Engineer: The target is a proteophosphoglycan from Kaistiaceae: MAVSALDALAARAAAASGPLPVERWDPACRGAIDIAIDRAGVWWHEGRPIRREGLVRLFSRILRREPDGGYALVTPLERLSIRVANVPLLAVDMAAEGEGADERLVFLTNVGELVAAGPDRPLRFTVEPGRGDLVPYLTVRPGIEARLERALVMPLVERGQVEGGLFGVRSAGVFFAIGAAP

The starting nanobody, numbered sequentially along its chain: QVQLQESGGGLVQAGGSLRLSCAASGGTGRILAMGWFRQAPGKEREFVAASLKSGGFKYYADSVRGRFTISRDNAKNTVYLEMNSLKPEDTAVYYCAALRRVDYPLDDEDGYAFWGQGTQVTVSS

Computed backbone of the complex, before any changes:
Amino acid sequence: MAVSALDALAARAAAASGPLPVERWDPACRGAIDIAIDRAGVWWHEGRPIRREGLVRLFSRILRREPDGGYALVTPLERLSIRVANVPLLAVDMAAEGEGADERLVFLTNVGELVAAGPDRPLRFTVEPGRGDLVPYLTVRPGIEARLERALVMPLVERGQVEGGLFGVRSAGVFFAIGAAP
Amino acid sequence: QVQLQESGGGLVQAGGSLRLSCAASGGTGRILAMGWFRQAPGKEREFVAASLKSGGFKYYADSVRGRFTISRDNAKNTVYLEMNSLKPEDTAVYYCAALRRVDYPLDDEDGYAFWGQGTQVTVSS
């Protein structure tokens, strides 16, 4: 094959980084591409990992959550469904910025995005069945979440505080409850 | 106002190594990330490497991953780029940059508010 499906999609994704946001596109052409994002955040095409991180970053910019709960890579010309095992992104690092009421928690995703947790990009917390491990999720953009890697959980919890009988973390003026206070 | 000063550029043979430094001064407490970009003659400036100021995760362009290492020295408020296995294609002016804004990817130069003057790296064959 002279031009791979990945190369063709990469060209369209690069062109799609123009002024219009992905969520507003309504392309007539709908299909699928054999791309999967596994629970470890690895992107696969036709059963092989996509090892080029630049390509993964490019595709992550056109990723959209669809009304049926699935995920697609979207350009102005087409919508290609993909498979996502859990959530499409990971948070791989964290920093606090600011002080007092202005403090915000900033997360780095595995695709290079910096996201401050706050009213438009909330944290949510789940408890994994069995061991009961806390699993935090961050909204990166509408419909697209990053799961916090395990190494970030303890540093996050250590920043926690009790407000109104709930234990949680505060960022950008918002308290994100984890659970009942002890 | 944040000021960035690069050093450590020079001439090196292919296969060699070089370490760039970038000293930051001024109101550095508001910096979220520091990174390196480069511009070869006649080319657009391109991303090389970046990390949060905390130094946890290090983010690299595909063309340099495994050969370049970004690191920092908190005592000197300095970020480094250690460049190994250098190729003639790495010849460029290397710029240090500092990012204060969220909602930009680390590889998007539009997110970087402060830039150094640049340091020349030349890799001879």
């Amino acid at each position: 094959m002279a031009v791979s499906a990945l190369d063709a999609l990469a060209a369209r994704a690069a062109a799609a980084s123009g002024p219009l946001p992905v969520e507003r596109w309504d392309p007539a052409c709908r299909g699928a591409i054999d791309i999967a994002i596994d629970r470890a955040g690895v992107w696969w095409h036709e059963g092989r990992p996509i090892r080029r991180e630049g390509l993964v970053r490019l595709f992550s910019r056109i990723l959209r959550r669809e009304p049926d709960g699935g995920y697609a890579l979207v350009t102005p010309l087409e919508r290609l469904s993909i498979r996502v095992a859990n959530v499409p992104l990971l948070a791989v690092d964290m920093a606090a910025e600011g002080e007092g009421a202005d403090e915000r928690l900033v997360f780095l995703t595995n695709v290079g995005e910096l996201v401050a947790a706050g009213p438009d990009r909330p944290l949510r917390f789940t408890v994994e069945p069995g061991r009961g491990d806390l699993v935090p999720y961050l909204t990166v953009r509408p419909g697209i979440e990053a799961r916090l890697e395990r190494a970030l959980v303890m540093p996050l919890v250590e920043r926690g505080q009790v407000e109104g009988g709930l234990f949680g973390v505060r960022s950008a003026g918002v308290f994100f409850a984890i659970g009942a206070a002890p | 106002q944040v000021q960035l000063q690069e050093s450590g550029g020079g001439l090196v043979q292919a296969g060699g190594s070089l370490r760039l430094s970038c000293a930051a001064s001024g109101g550095t407490g508001r910096i979220l990330a520091m990174g390196w970009f480069r511009q070869a003659p006649g080319k657009e400036r391109e991303f090389v490497a970046a990390s949060l100021k905390s130094g946890g995760f290090k983010y690299y362009a595909d063309s340099v991953r495994g050969r370049f290492t970004i690191s920092r020295d908190n005592a000197k408020n300095t970020v480094y780029l250690e460049m190994n296995s250098l190729k003639p294609e790495d010849t460029a002016v290397y710029y240090c940059a500092a990012l204060r804004r969220v909602d930009y990817p680390l590889d998007d130069e539009d997110g970087y508010a402060f830039w150094g003057q640049g340091t020349q790296v030349t890799v001879s064959s």

Analyst: All structures and binding changes here are computed predictions, not measurements.

Engineer: Does Y59N+Y104I sacrifice predicted binding strength?

Analyst: No, predicted strength is preserved. In binder CDR2, Y59 lies against target R57, V111 and G112 and makes hydrogen bonds, while the shorter asparagine only grazes that patch. CDR3 position 104 makes little contact either way. The contacts don't explain why losing the ring is tolerated. Neither edit is kept.

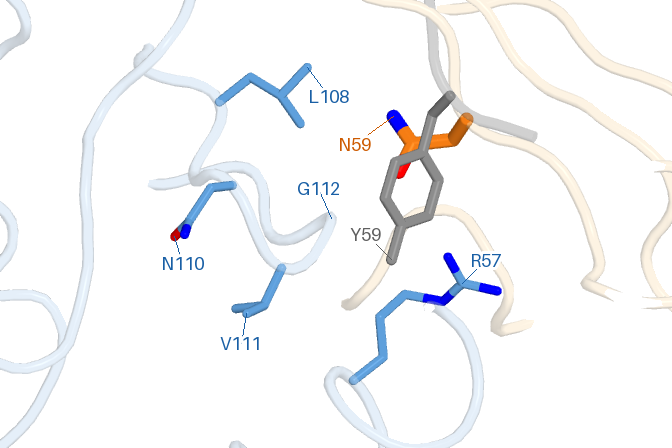
Y59N near target R57, V111 and G112, with the old side chain gray, the new one orange and target residues blue. Throughout, dashed lines are the polar contacts of just the one model drawn; only those that persist from model to model count as bonds in the text.

Engineer: Any binding benefit from G55K+R101P?

Analyst: None; it's a predicted liability. Originally, G55 in CDR2 brushes target D93, and R101 in CDR3 brushes target L114. The mutant has no reliable pose, so I can't trace a cause. Both edits are dropped.

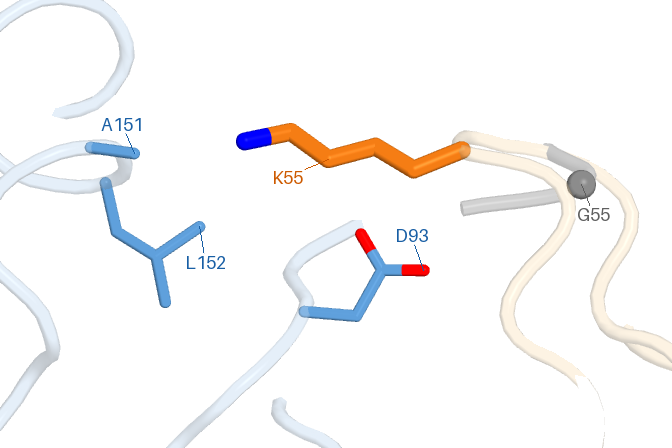
G55K near target D93, A151 and L152.

Engineer: Does F57I+R101P make a better or a worse binder?

Analyst: Neither; it's predicted to stay comparable. In CDR2, isoleucine keeps hydrophobic contact with target L108 and reaches M94 and A95, but lacks F57's backbone hydrogen bond to target D93. The proline makes no consistent contact. We keep the starting design.

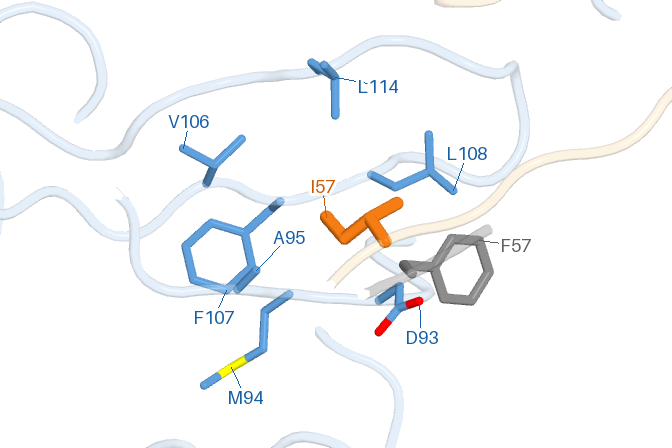
F57I near target D93, M94, A95 and L108, with the old binder laid onto the new pose.

Engineer: Is P105Y expected to be affinity-enhancing or affinity-reducing?

Analyst: Expected to be strongly enhancing. This CDR3 proline only skims target G112 and E113. Tyrosine packs against both, extends to R61 and V111, and hydrogen-bonds to E113. Its broad ring probably covers surface that proline can't reach. Binder Y104 also gains a backbone hydrogen bond with target L114. This becomes the working design.

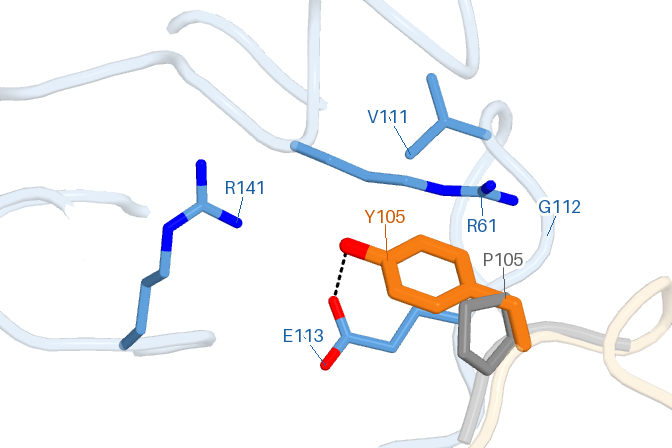
P105Y among target R61, V111, G112 and E113.

Engineer: Is D103S+Y104V likely to strengthen binding?

Analyst: Yes, likely. Both CDR3 positions keep their backbone hydrogen bonds with target L114, while 103 gives up its salt bridge to target R121. Valine favors extended backbones, which might suit pairing with this target strand, but the contacts show no clear cause. Both edits carry forward.

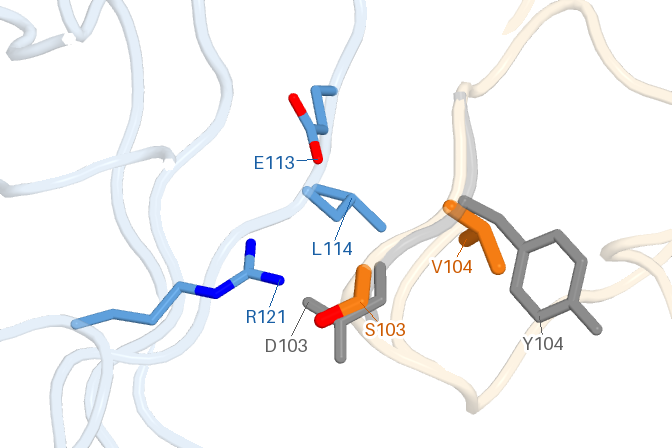
D103S and Y104V beside target E113, L114 and R121.

Engineer: Does L32I+L52M+S54R+D107T sacrifice binding strength?

Analyst: No, predicted strength improves. I32 in CDR1 still meets target E97, and M52 in CDR2 covers the same target residues as leucine. Binder R54 loses serine's hydrogen bond to target D93. In CDR3, T107 trades salt bridges with target R57 and R61 for packing on the first and a hydrogen bond to the second. Binder Y59 gains hydrogen bonds to the backbone of target N110 and G112. No single edit can take credit, and all four join the working design.

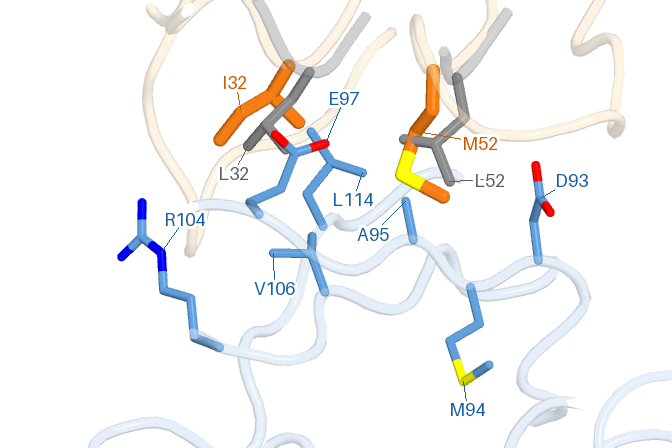
L52M and L32I near target D93, M94, A95, E97 and L114.

Engineer: Any binding benefit from M52L+F57V+V102P+T107E?

Analyst: None; it's a large predicted liability. Binder L52 loses target M94 and A95, and P102 in CDR3 loses target V106, while V57 keeps phenylalanine's partners. E107 forms salt bridges with target R57 and R61, so thinner hydrophobic packing may outweigh the added charge pairing. All four are discarded.

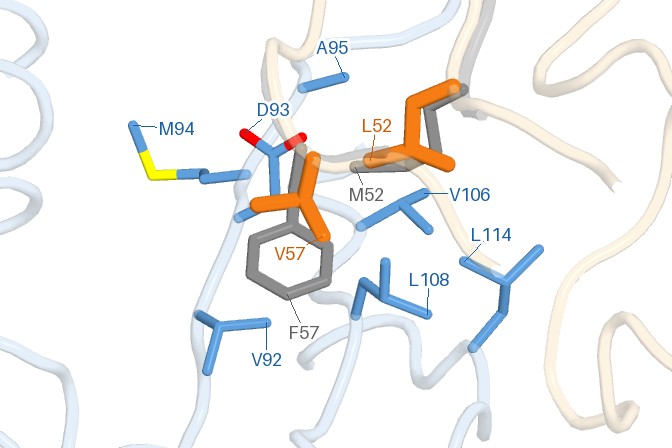
M52L and F57V near target V92, D93, M94, A95 and L108.

Engineer: Is the binder better or worse with G55R?

Analyst: Worse, by prediction. Arginine forms a salt bridge with target D93, which glycine only brushes, but neighboring binder G56 loses its backbone hydrogen bond to that residue. The loop may need glycine's small size or flexibility to sit properly. G55 stays.

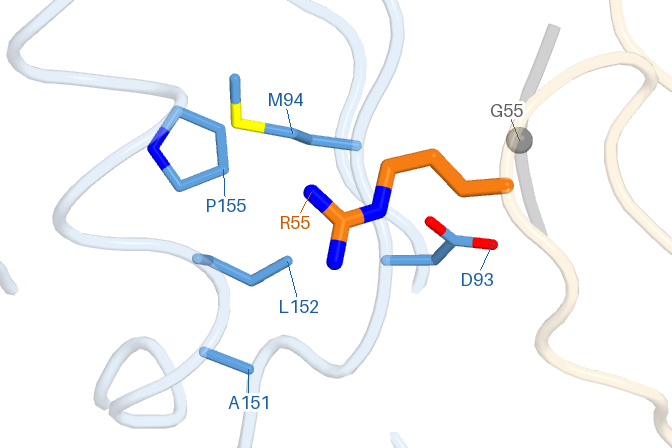
G55R near target D93 and M94.

Engineer: Should G55M+F57V enhance or reduce affinity?

Analyst: It's expected to reduce it. Binder M55 reaches target M94, A95, V106 and L114, among others, but binder M52 loses M94 and A95, as though the methionines compete for space. V57 retains the old contacts. Position 55 is suspect again, though not isolated here, and neither edit is kept.

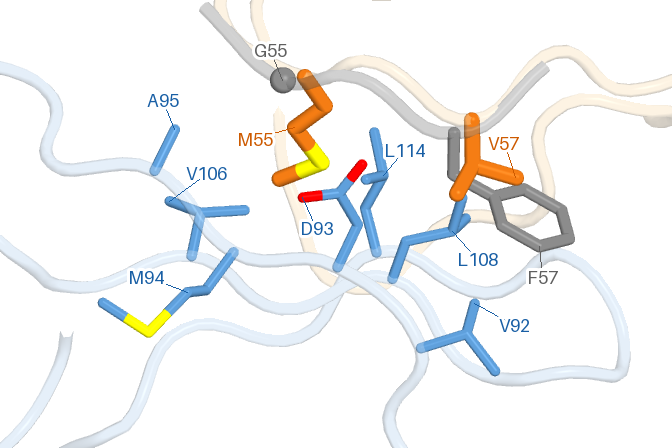
F57V and G55M near target D93, M94, A95, V106 and L114.

Engineer: Is Y105G likely to strengthen binding?

Analyst: No, it probably weakens it greatly. Glycine loses the packing on target R61 and V111 and the hydrogen bond to E113. This suggests tyrosine's earlier gain comes from its side chain, beyond simply removing proline. Y105 stays.

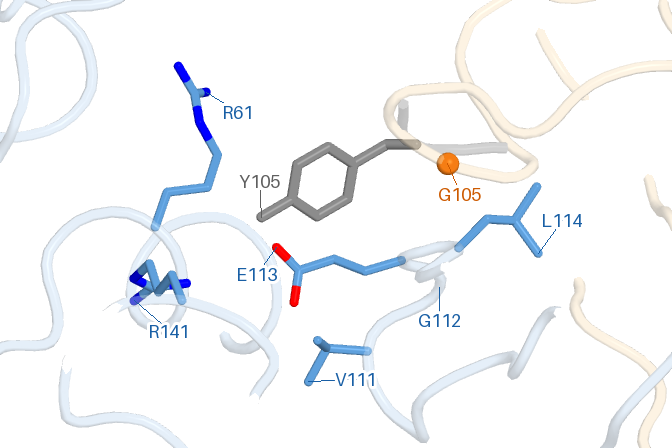
Y105G near target R61, V111, G112 and E113.

Engineer: Does I32R+Y59W+Y105K+T107S sacrifice binding strength?

Analyst: Yes, a great deal is predicted to be lost. The edits touch all three CDRs, replacing both tyrosines that rest on target V111 and G112. Losing the ring at 105 may contribute, but no dependable pose emerges to check against. None is kept.

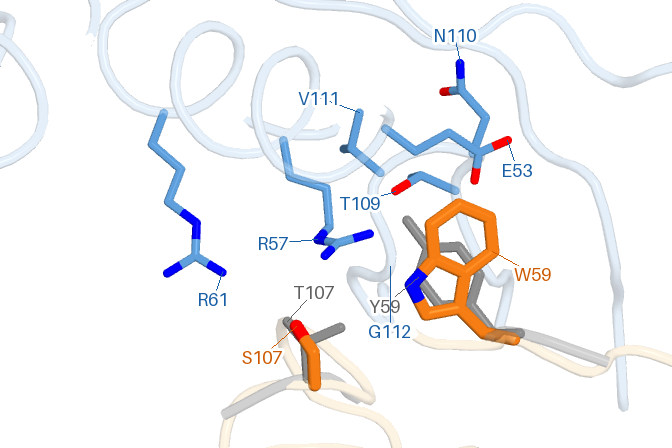
Y59W and T107S near target R57, R61 and V111, with the mutant laid onto the working design's pose.

Engineer: Any binding benefit from L99I?

Analyst: No benefit and no harm is predicted. Either side chain at this CDR3 position rests against target L114, so the contact seems to tolerate different branching. L99 stays.

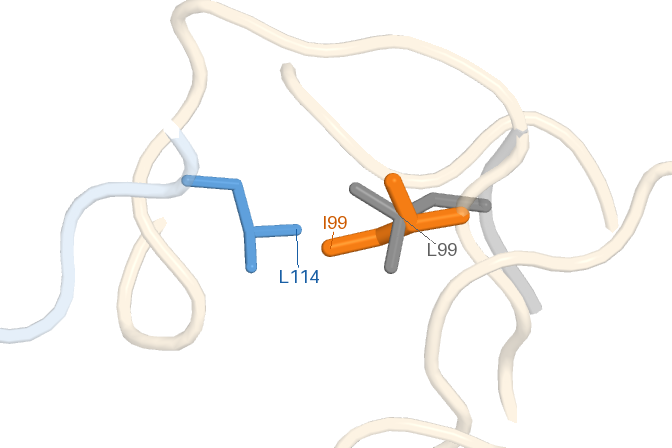
L99I beside target L114.

Engineer: Does Y105E+T107P leave us a better or a worse binder?

Analyst: A much worse one, as modelled. It removes the ring at 105 and threonine's hydrogen bond to target R61. Glutamate could also be repelled by target E113, but the pose is too uncertain to tell. Both are dropped.

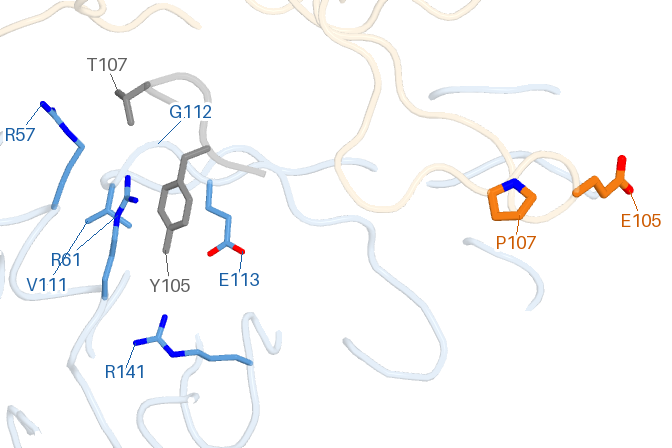
Y105E and T107P near target R57, R61 and E113, with the mutant laid onto the working design's pose.

Engineer: Is G55R+L99I+S103D+Y105L expected to enhance or reduce affinity?

Analyst: Expected to reduce it. Binder R55 finds no lasting partner, and G56 again loses its bond to target D93. I99 keeps its contact, and D103 restores the salt bridge with target R121, but L105 holds only E113 of tyrosine's target patch. Positions 55 and 105 are both plausible causes. The working design stands.

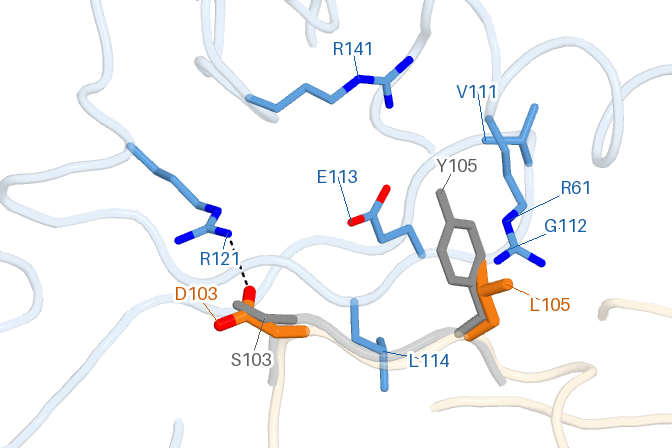
Y105L and S103D near target R61, E113, L114 and R121.

Engineer: Is R101P alone likely to strengthen binding?

Analyst: No, it probably weakens it sharply. Proline gains contacts with target E97 and R104, where arginine only brushes L114, but binder Y59 loses its hydrogen bonds to target N110 and G112. Proline may constrain CDR3 and shift the fit. Since it was tolerated alongside F57I in the starting design, its cost seems to depend on context. R101 stays.

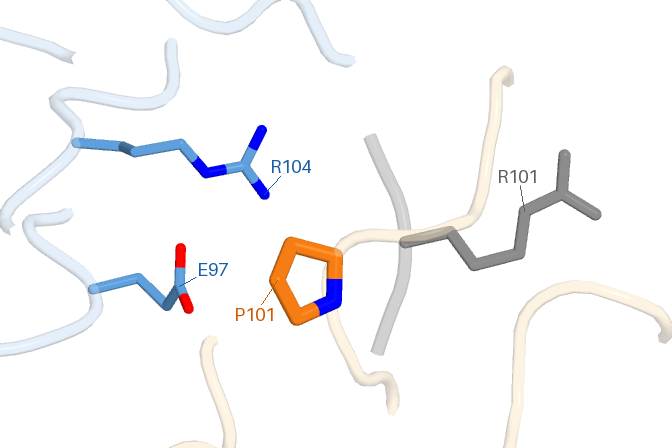
R101P near target E97 and R104.

Engineer: Does S103Y sacrifice binding strength?

Analyst: No, predicted strength is preserved. Tyrosine keeps the backbone pairing with target L114 and replaces serine's hydrogen bond to target R121 with packing on V115 and R121 and a bond to A116's backbone. The backbone appears to matter more than the side chain here. S103 stays.

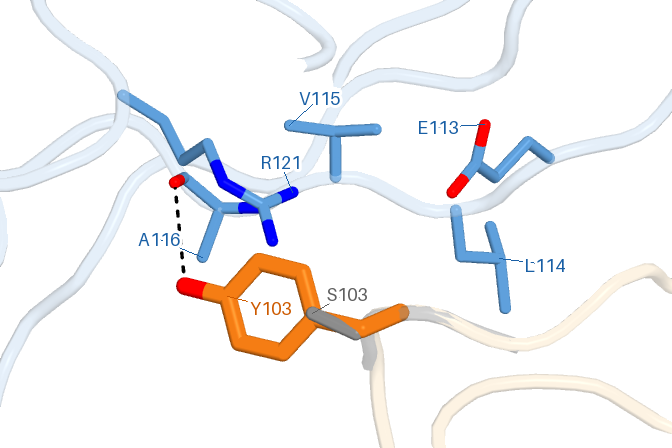
S103Y near target L114, V115, A116 and R121.

Engineer: Any binding benefit from F57G+V102P+V104G+Y105F?

Analyst: No benefit, no harm, by prediction. Binder G57 and G104 keep their backbone bonds to target D93 and L114, although 57 loses its packing. P102 exchanges some packing for a backbone bond with target A116. F105 covers tyrosine's patch without the hydrogen bond to target E113, suggesting the ring matters more than the hydroxyl, though the other edits could compensate. None carries forward.

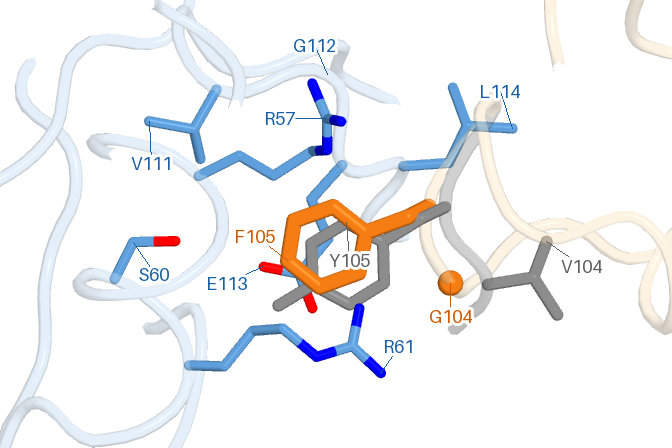
Y105F and V104G near target R61, V111, E113 and L114.

Engineer: Does T107P alone make a better or a worse binder?

Analyst: Neither; it's predicted to stay comparable. Proline still leans on target R57 but loses the hydrogen bond to R61. That bond looks dispensable, pointing to Y105E as the likelier problem in the earlier pair. T107 stays.

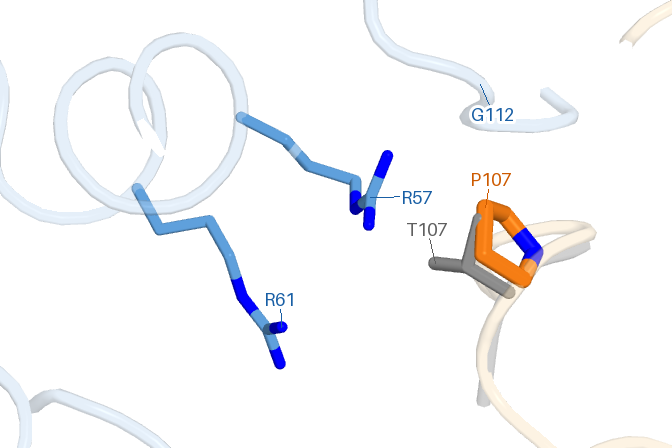
T107P near target R57 and R61.

Engineer: Which design is best overall?

Analyst: The working design, L32I+L52M+S54R+D103S+Y104V+P105Y+D107T, which is predicted to bind far better than the start: QVQLQESGGGLVQAGGSLRLSCAASGGTGRIIAMGWFRQAPGKEREFVAASMKRGGFKYYADSVRGRFTISRDNAKNTVYLEMNSLKPEDTAVYYCAALRRVSVYLTDEDGYAFWGQGTQVTVSS

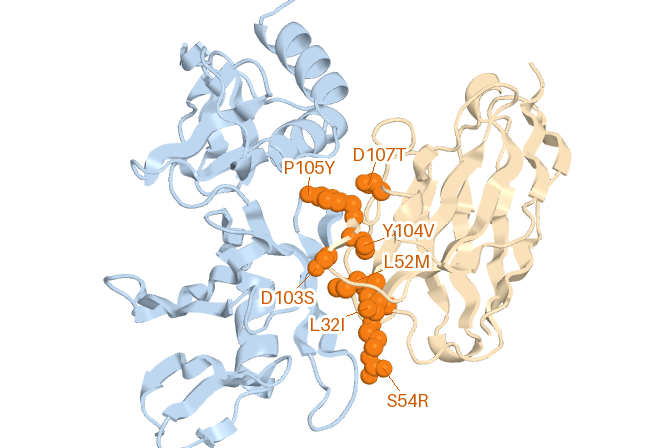
The final complex, with the target pale blue, the binder pale orange and side chains that differ from the start as orange spheres.

Engineer: What does this target want from a binder?

Analyst: The predictions most clearly favor an aromatic ring at binder 105, against target R61 and V111 through E113. Beside it, binder 103, 104 and 106 pair their backbones with target L114 and G112, with varied side chains tolerated at 103 and 104. Binder G56 and F57 likewise hold target D93 through the backbone.

Hydrophobic side chains at binder 52, 57, 99, 102 and 106 cover the target's strands around M94, V106, L108 and L114, though 57 can shrink in some combinations. Binder Y59 meets the target's N110 to G112 loop, and uncharged threonine or proline suffices at 107. Binder R65 and D108 form salt bridges with target E53 and R61.

The predictions argue against large side chains at binder 55, losing the ring at 105, and proline at 101 in this design. They also discourage chasing salt bridges, since mutants that add them at 55, 103 or 107 all fare worse.